Designing a minibinder against a bacterial 3-demethylubiquinone-9 3-methyltransferase

The binder covers a patch of this enzyme where several beta strands meet a short helical stretch and nearby loops. The surface mixes methionines and a tryptophan with polar side chains and accessible backbone. The binder, 76 residues long, lays two helices against it.

Target sequence: MTFAVTTHLNFRGQARAALDFYQHVFGGEQTVMTYGAMGQAQLAGSPDHVIWGQVAAQDGFRIMAFDVQAGHDHDAGTNAFYVSLRGTSADAVRQRWEALAEGAAILQPIGPSAWSPLYGMLADKFGITWIVDVDPRS

Starting binder sequence: MSAEERRELAKILNKLVARGEKVYEALDKVEKRIERLRASGNEPSEALVEAQRILEKAYKKLQKAMLKVMKEYQSN

The predicted pose of the binder on its target:
């Protein structure tokens, strides 16, 4: 038996826009299923809300997202989880940081830290907090 | 599966989903019109009932196609 763990974001109507943004940042293929297309429109606040969506790139990046059902609570929280993006190339990491930073709140500007030659922290325009760094062993 | 094959399946899935959304919108409008007619004591025309049947069949076929393509896309 093997396992796979994938970040699965939830929103209340913004999942498609978030996936468009992450495809812009990371490249790769986007796939989106909506509640309306799947015969489940009665469960959603809008039939065009996302029941499941993904951005997957050949470099191993993958993120999933959906919009919560109508009547279900949505609370993004403040600091329970962050998404860690760790790369092996400082140039590639910086490029992804710059794209993620479009419309973001910078929590820690990207630069050298005690344990990585390149480290930064931001909350992106969809409210997702990223820790972005270069693997110190790379 | 190759990266090219995976890209092609993703494109097919996205097209099927877009079609499903449009069929849903048309079916929803037709169903609501029929409901309003019957609530006011009228019967829908034969054409409207036939449109509903056609849209229902297309909707179910698209859902089945989407599920098959998604299953293959997620394989391997």
């Amino acid at each position: 038996m093997t396992f796979a763990v994938t970040t699965h974001l939830n929103f209340r109507g913004q999942a498609r826009a978030a996936l468009d943004f992450y495809q812009h940042v990371f490249g790769g293929e986007q796939t989106v299923m909506t509640y309306g297309a799947m015969g489940q429109a009665q469960l959603a606040g809008s039939p065009d809300h996302v029941i499941w969506g993904q951005v997957a790139a050949q470099d191993g990046f993958r993120i999933m997202a959906f919009d919560v059902q109508a009547g279900h609570d949505h609370d993004a929280g403040t600091n329970a989880f962050y998404v860690s993006l760790r790369g092996t190339s400082a140039d590639a990491v910086r490029q992804r940081w710059e794209a993620l930073a479009e419309g973001a709140a910078i929590l820690q500007p990207i630069g050298p830290s005690a344990w990585s030659p390149l480290y930064g922290m931001l909350a992106d325009k969809f409210g997702i907090t990223w820790i972005v760094d270069v693997d110190p062993r790379s | 599966m190759s990266a090219e094959e995976r890209r092609e399946l993703a494109k097919i899935l996205n097209k099927l989903v877009a079609r499903g959304e449009k069929v849903y919108e048309a079916l929803d409008k037709v169903e609501k019109r029929i409901e309003r007619l019957r609530a006011s004591g009228n019967e829908p025309s034969e054409a409207l009932v036939e449109a509903q049947r056609i849209l229902e069949k297309a909707y179910k076929k698209l859902q089945k196609a989407m599920l098959k393509v998604m299953k293959e896309y997620q394989s391997n």

At the start, the binder's first helix follows the target strand from E29 to T34 and reaches P47. Its second helix covers target G36 to G39, along with M33 and W52. All structures and binding effects here come from computation, and none has been measured. Every substitution is in the binder, and each variant is compared with the working design, the best one so far.

1. In which direction does N14->Y/Y73->F shift affinity for the target? Result: sharply downward, by prediction. In the starting design, binder N14 hydrogen-bonds to the backbone of target Q30 and V32, while Y73, on the second helix, only grazes target T31, Q54 and A56. The variant has no reliable modelled placement. A bulky tyrosine may be unable to replace the small amide against the strand, but the two substitutions cannot be judged separately.

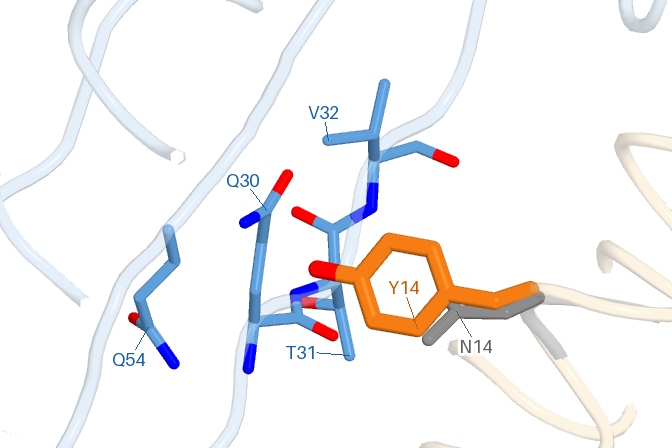
N14->Y laid onto the earlier design's pose near target Q30, T31, V32 and Q54, with the old side chain gray, the new one orange and target residues blue. Throughout, dashed lines are the polar contacts of just the one model drawn; the description keeps to bonds found in a majority of the models.

2. How does E21->D rate as a modification to binding? Result: beneficial, according to the prediction. Binder E21, in the first helix, forms a salt bridge with target R16 and both touches and hydrogen-bonds to T34. Aspartate gives up the salt bridge but keeps the T34 interactions. Its shorter, less flexible side chain may hold that hydrogen bond at a lower cost. E21->D enters the working design.

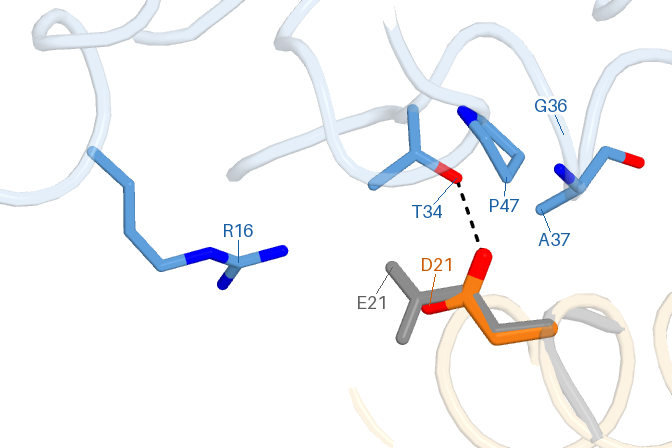
E21->D with target R16, T34, G36, A37 and P47.

3. What is the expected affinity change for Q74->M? Result: none to speak of. Binder Q74, near the end of the second helix, just brushes target W52, whereas methionine rests against it. A flexible nonpolar chain suits an aromatic ring, but the added contact brings no evident gain here, and the working design keeps Q74.

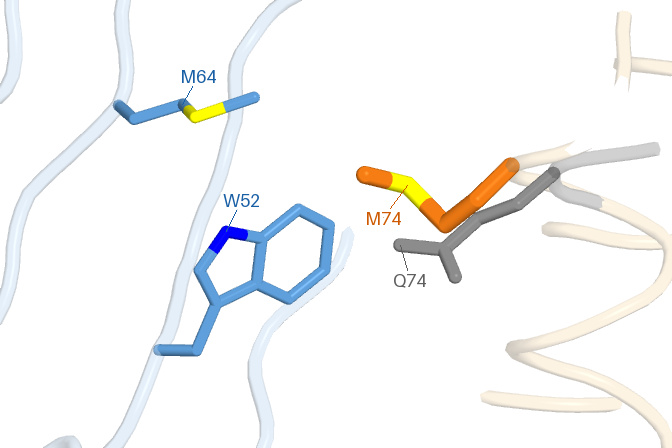
Q74->M with target W52 and M64.

4. What does A3->P/Q63->V/M70->R do to the strength of the complex? Result: it is predicted to weaken it greatly. Beforehand, binder A3 touches target Q58, Q63 lies against M38, and M70 covers M33 and W52. Afterward, no dependable binding arrangement emerges. Proline constrains the backbone, valine branches close to it, and arginine brings charge to a nonpolar patch, so any of them could contribute.

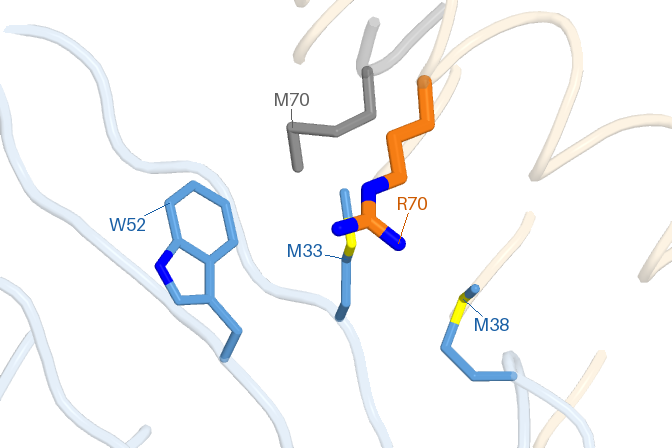
M70->R with target M33, M38 and W52.

5. Should V17->T/K60->R/Q63->V go into an affinity-maturation round? Result: no; it is predicted to undermine binding. Binder V17, in the first helix, sits against target M33. Threonine keeps that contact, reaches T34 and A37, and hydrogen-bonds to the V32 backbone. Binder position 60 has no lasting target contact with either residue, and V63 still meets target M38. These contacts do not explain the decline, though they show that a new hydrogen bond is no guarantee of improvement.

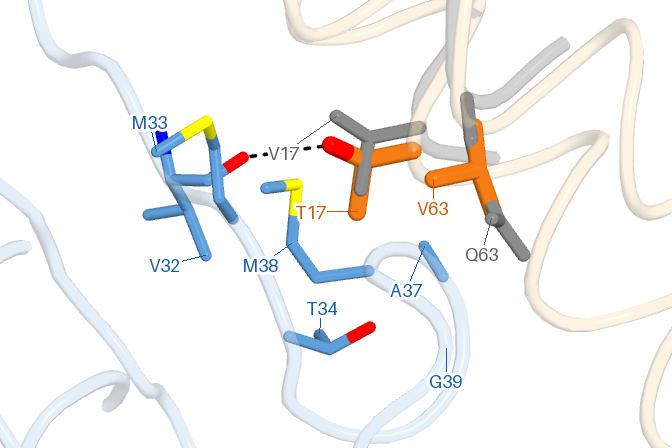
V17->T and Q63->V with target V32, M33, T34, A37, M38 and G39.

6. How does the K61->R/M70->R variant compare with the working design in affinity? Result: it falls far short in the prediction. Binder position 61, in the second helix, stays clear of the target, and R70 lies against target M33 and W52 as methionine did. Elsewhere, binder D21 loses its close packing with target T34. The charge at 70 may be awkward in this setting, but the pair does not isolate it.

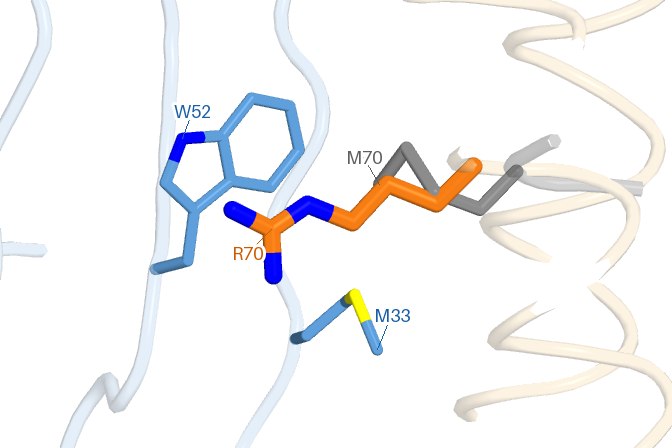
M70->R with target M33 and W52.

7. Which way does V17->L/D21->N/M66->I move affinity? Result: steeply downward, as computed. In the working design, binder V17 contacts target M33, D21 hydrogen-bonds to T34, and M66 lies over A37 and M38. The variant cannot be placed with confidence. Each substitution looks mild, yet together they reshape two nonpolar contacts and remove a charge, perhaps too much for one small area.

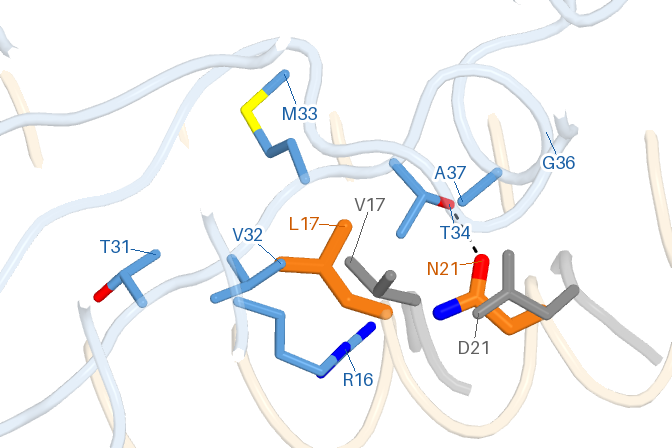
D21->N and V17->L with target R16, T31, V32, M33, T34, G36 and A37.

8. How would you rate Q63->V on its own? Result: very harmful, by prediction. Binder Q63 leans on target M38 from the second helix, and with valine there the model finds no convincing complex. Valine is shorter and less favorable in helices, which may matter with these neighbors. It did reach M38 in variant 5, so a simple inability to make the contact is unlikely.

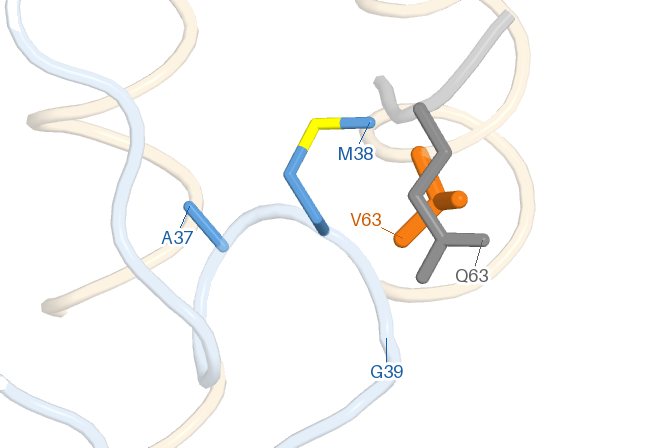
Q63->V with target A37, M38 and G39.

9. What affinity change is expected for S45->T/Q63->V/K68->R? Result: a large decrease. Neither binder S45, in the connecting loop, nor K68, in the second helix, has a steady hold on the target, so Q63 against target M38 is the only direct contact altered. The binder's placement is again uncertain. This resembles Q63->V alone, and the other substitutions evidently offer no rescue.

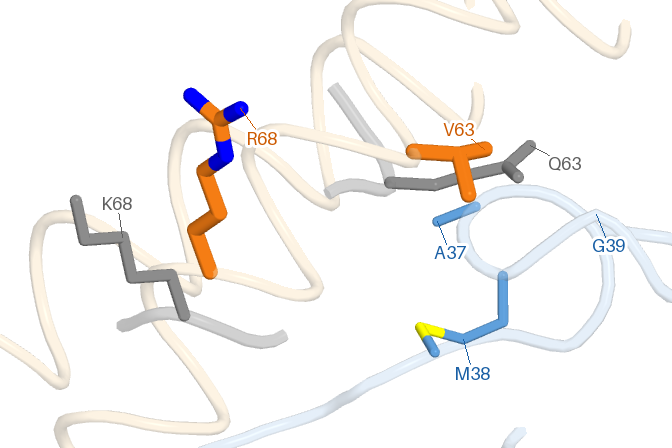
Q63->V and K68->R with target A37, M38 and G39.

10. How does Y59->Q/Q63->V/M70->R affect the strength of the complex? Result: it strengthens the modelled complex. Binder Y59 hydrogen-bonds to the backbone of target G36 and G39 and touches A37 and G39; glutamine keeps only the touch on G39. V63 meets target M38, and R70 meets M33 and W52. Binder N14 gains contact with target T31, while D21 loses its packing against T34.

Both Q63->V and M70->R have appeared in poorer variants, so their effects seem to depend on context. Removing the large tyrosine may let the helix settle in a way that suits them, although Y59->Q is not tested alone. All three enter the working design.

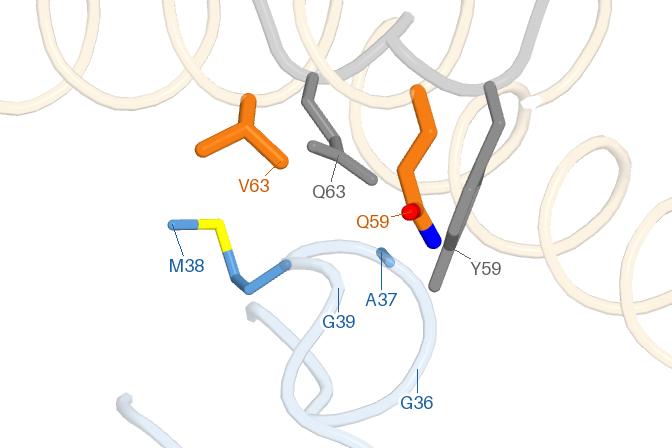
Y59->Q and Q63->V with target G36, A37, M38 and G39.

11. Does A10->T/V17->M belong in an affinity-maturation round? Result: no; it is expected to undermine binding severely. Binder A10, in the first helix, skims target E29 and T31, and threonine presses more firmly on E29. M17 extends valine's contacts with target V32 and M33 to T34 and A37. Meanwhile, binder N14 loses its contact with target T31, and M66 its contact with A37. The added bulk may displace neighboring side chains.

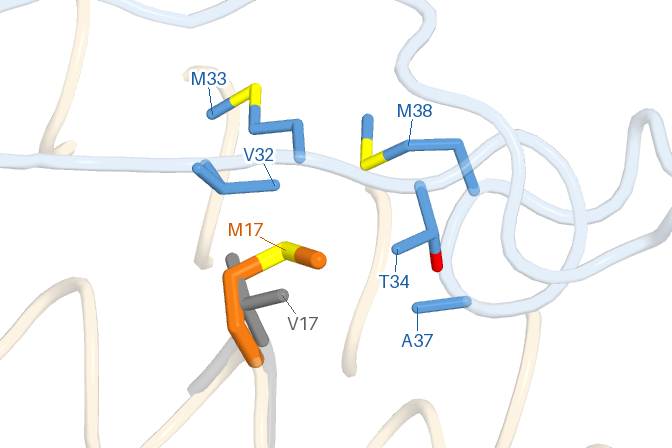
V17->M with target V32, M33, T34, A37 and M38.

12. How does the affinity of L13->V compare with that of the working design? Result: it is predicted to fall short. Binder position 13, in the first helix, touches target T31 with either residue. Since the partner is unchanged, the cause may be valine's shorter reach or its weaker preference for helices.

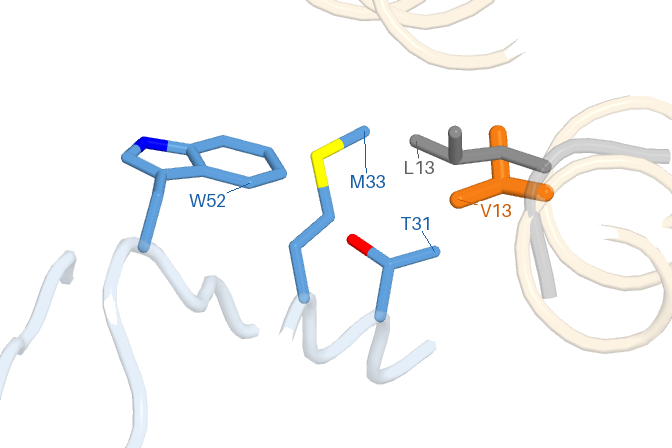
L13->V with target T31, M33 and W52.

13. In which direction does D21->L shift affinity? Result: far downward, according to the model. Binder D21 hydrogen-bonds to target T34, which a leucine side chain cannot do, and the variant finds no trustworthy position on the target. Together with the gain from E21->D, this suggests that the site favors a short hydrogen-bond acceptor.

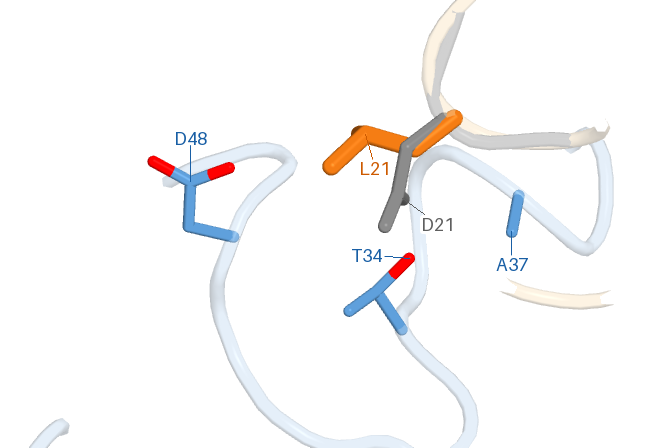
D21->L laid onto the earlier design's pose near target T34, A37 and D48.

14. How does Q59->M rate as a change to binding? Result: very harmful in the prediction. Methionine touches target G39 just as glutamine does. Elsewhere, binder D21 gains a hydrogen bond to the target A37 backbone but comes close to target D48, another negative charge. That repulsion may contribute. Both glutamine and the earlier tyrosine also offer a polar group to this backbone-rich spot, which methionine lacks.

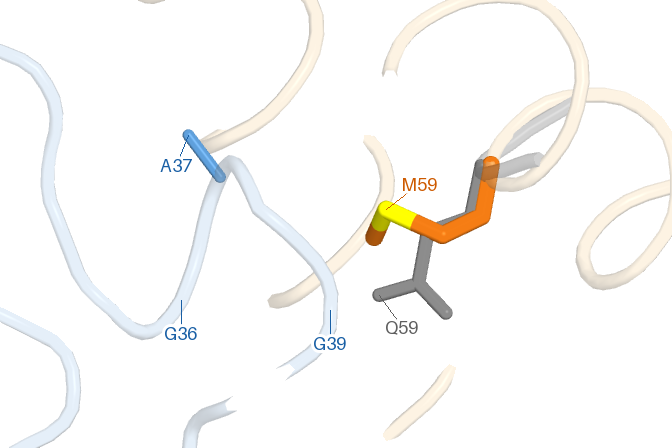
Q59->M with target G36, A37 and G39.

15. What change in affinity is expected from R70->K? Result: essentially none. Binder K70 rests against target M33 and W52, as arginine does. Both have a long nonpolar stem and a positive tip, so arginine's particular head group appears unnecessary. The working design retains R70.

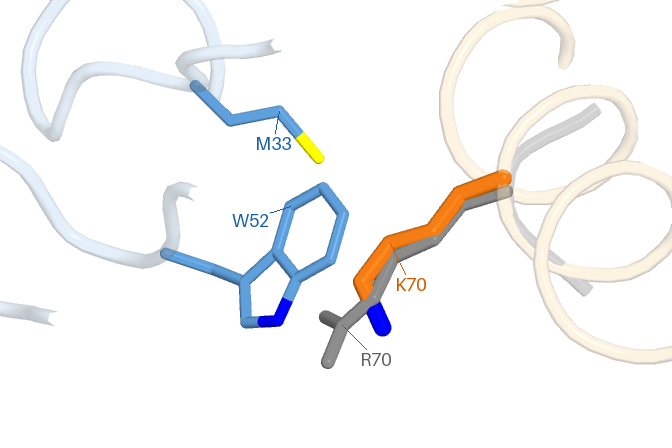
R70->K with target M33 and W52.

16. What does A3->G do to the strength of the complex? Result: nothing notable is predicted. At the start of the binder's first helix, alanine and glycine both make only glancing contact with target Q58. The methyl group probably contributes little, and A3 stays.

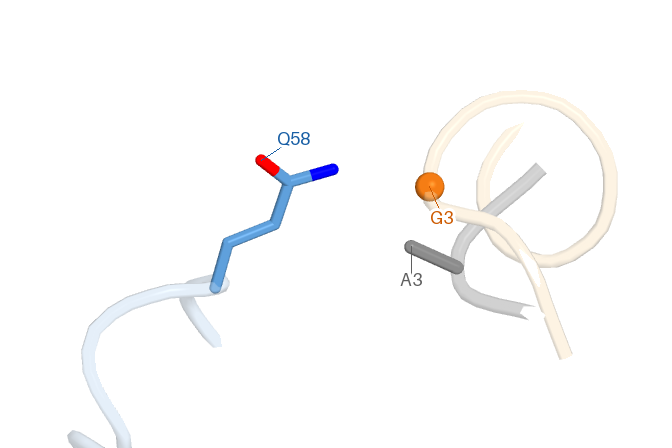
A3->G with target Q58.

17. Should V17->E/Y24->F be taken into affinity maturation? Result: no; it is computed to damage binding badly. Binder V17 nestles against target V32 and M33, and Y24, further along the first helix, against G36, A41 and P47. No credible bound structure is obtained for the variant. Putting a charge into valine's nonpolar site is a plausible cause, but the loss of the tyrosine hydroxyl cannot be excluded.

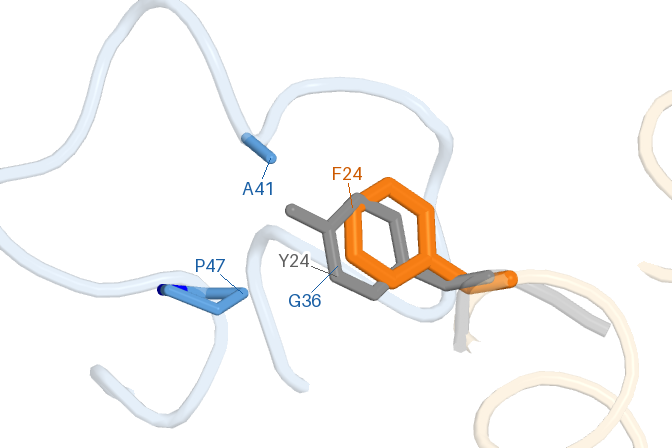
Y24->F laid onto the earlier design's pose near target G36, A41 and P47.

18. How does I12->E/Q74->M compare with the working design in affinity? Result: it outperforms it in the prediction. Binder position 12, in the first helix, makes no persistent target contact before or after. Q74 by now rests on target W52, and methionine spans both W52 and Q54. That broader contact may help, as may glutamate's effect on the binder itself. Q74->M alone was neutral in an earlier background, so the credit stays with the pair, and both are kept.

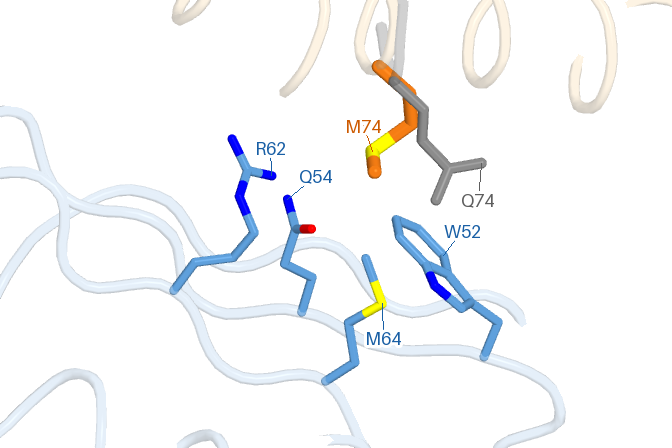
Q74->M with target W52, Q54, R62 and M64.

The best design overall carries I12->E/E21->D/Y59->Q/Q63->V/M70->R/Q74->M. It is predicted to bind far better than the starting design, with a confidently modelled interface.

Final binder sequence: MSAEERRELAKELNKLVARGDKVYEALDKVEKRIERLRASGNEPSEALVEAQRILEKAQKKLVKAMLKVRKEYMSN

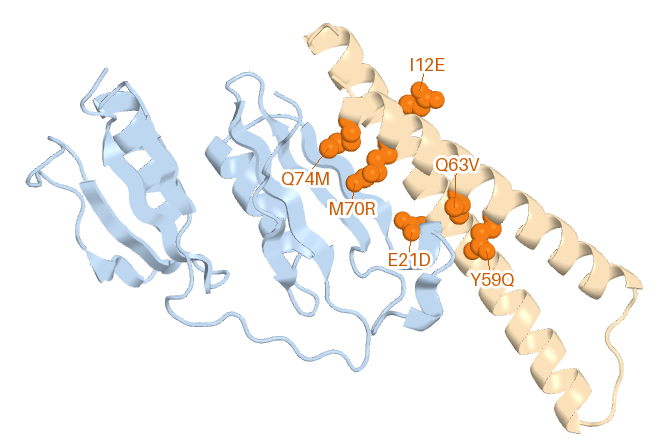
The whole final complex, with the target pale blue, the binder pale orange and side chains that differ from the start as orange spheres.

What, then, does this target want from a binder? Along the first helix, the predictions favor leucine at 13 against target T31 and M33, a compact valine at 17 against V32 and M33, and a short acceptor, aspartate, at 21 for T34. Binder N14 hydrogen-bonds to the target Q30 backbone, and Y24 covers G36, A41 and P47. Every variant altering 14, 17 or 24 fares worse, though always with other substitutions present.

Along the second helix, the predictions favor Q59, V63 and R70 as a set, with the polar glutamine beside target G39 and valine against M38. Position 70 takes a long side chain over target M33 and W52, with lysine serving about as well as arginine. Binder M66 and L67 supply nonpolar cover for target M38, Y73 hydrogen-bonds to Q54, and M74, favored together with E12, spans W52 and Q54.

The predictions argue against leucine at 21, methionine at 59, valine at 13, and valine at 63 without its accompanying substitutions. They also counsel against choosing a side chain just because it adds contacts, since its effect can depend on the neighbors it shifts.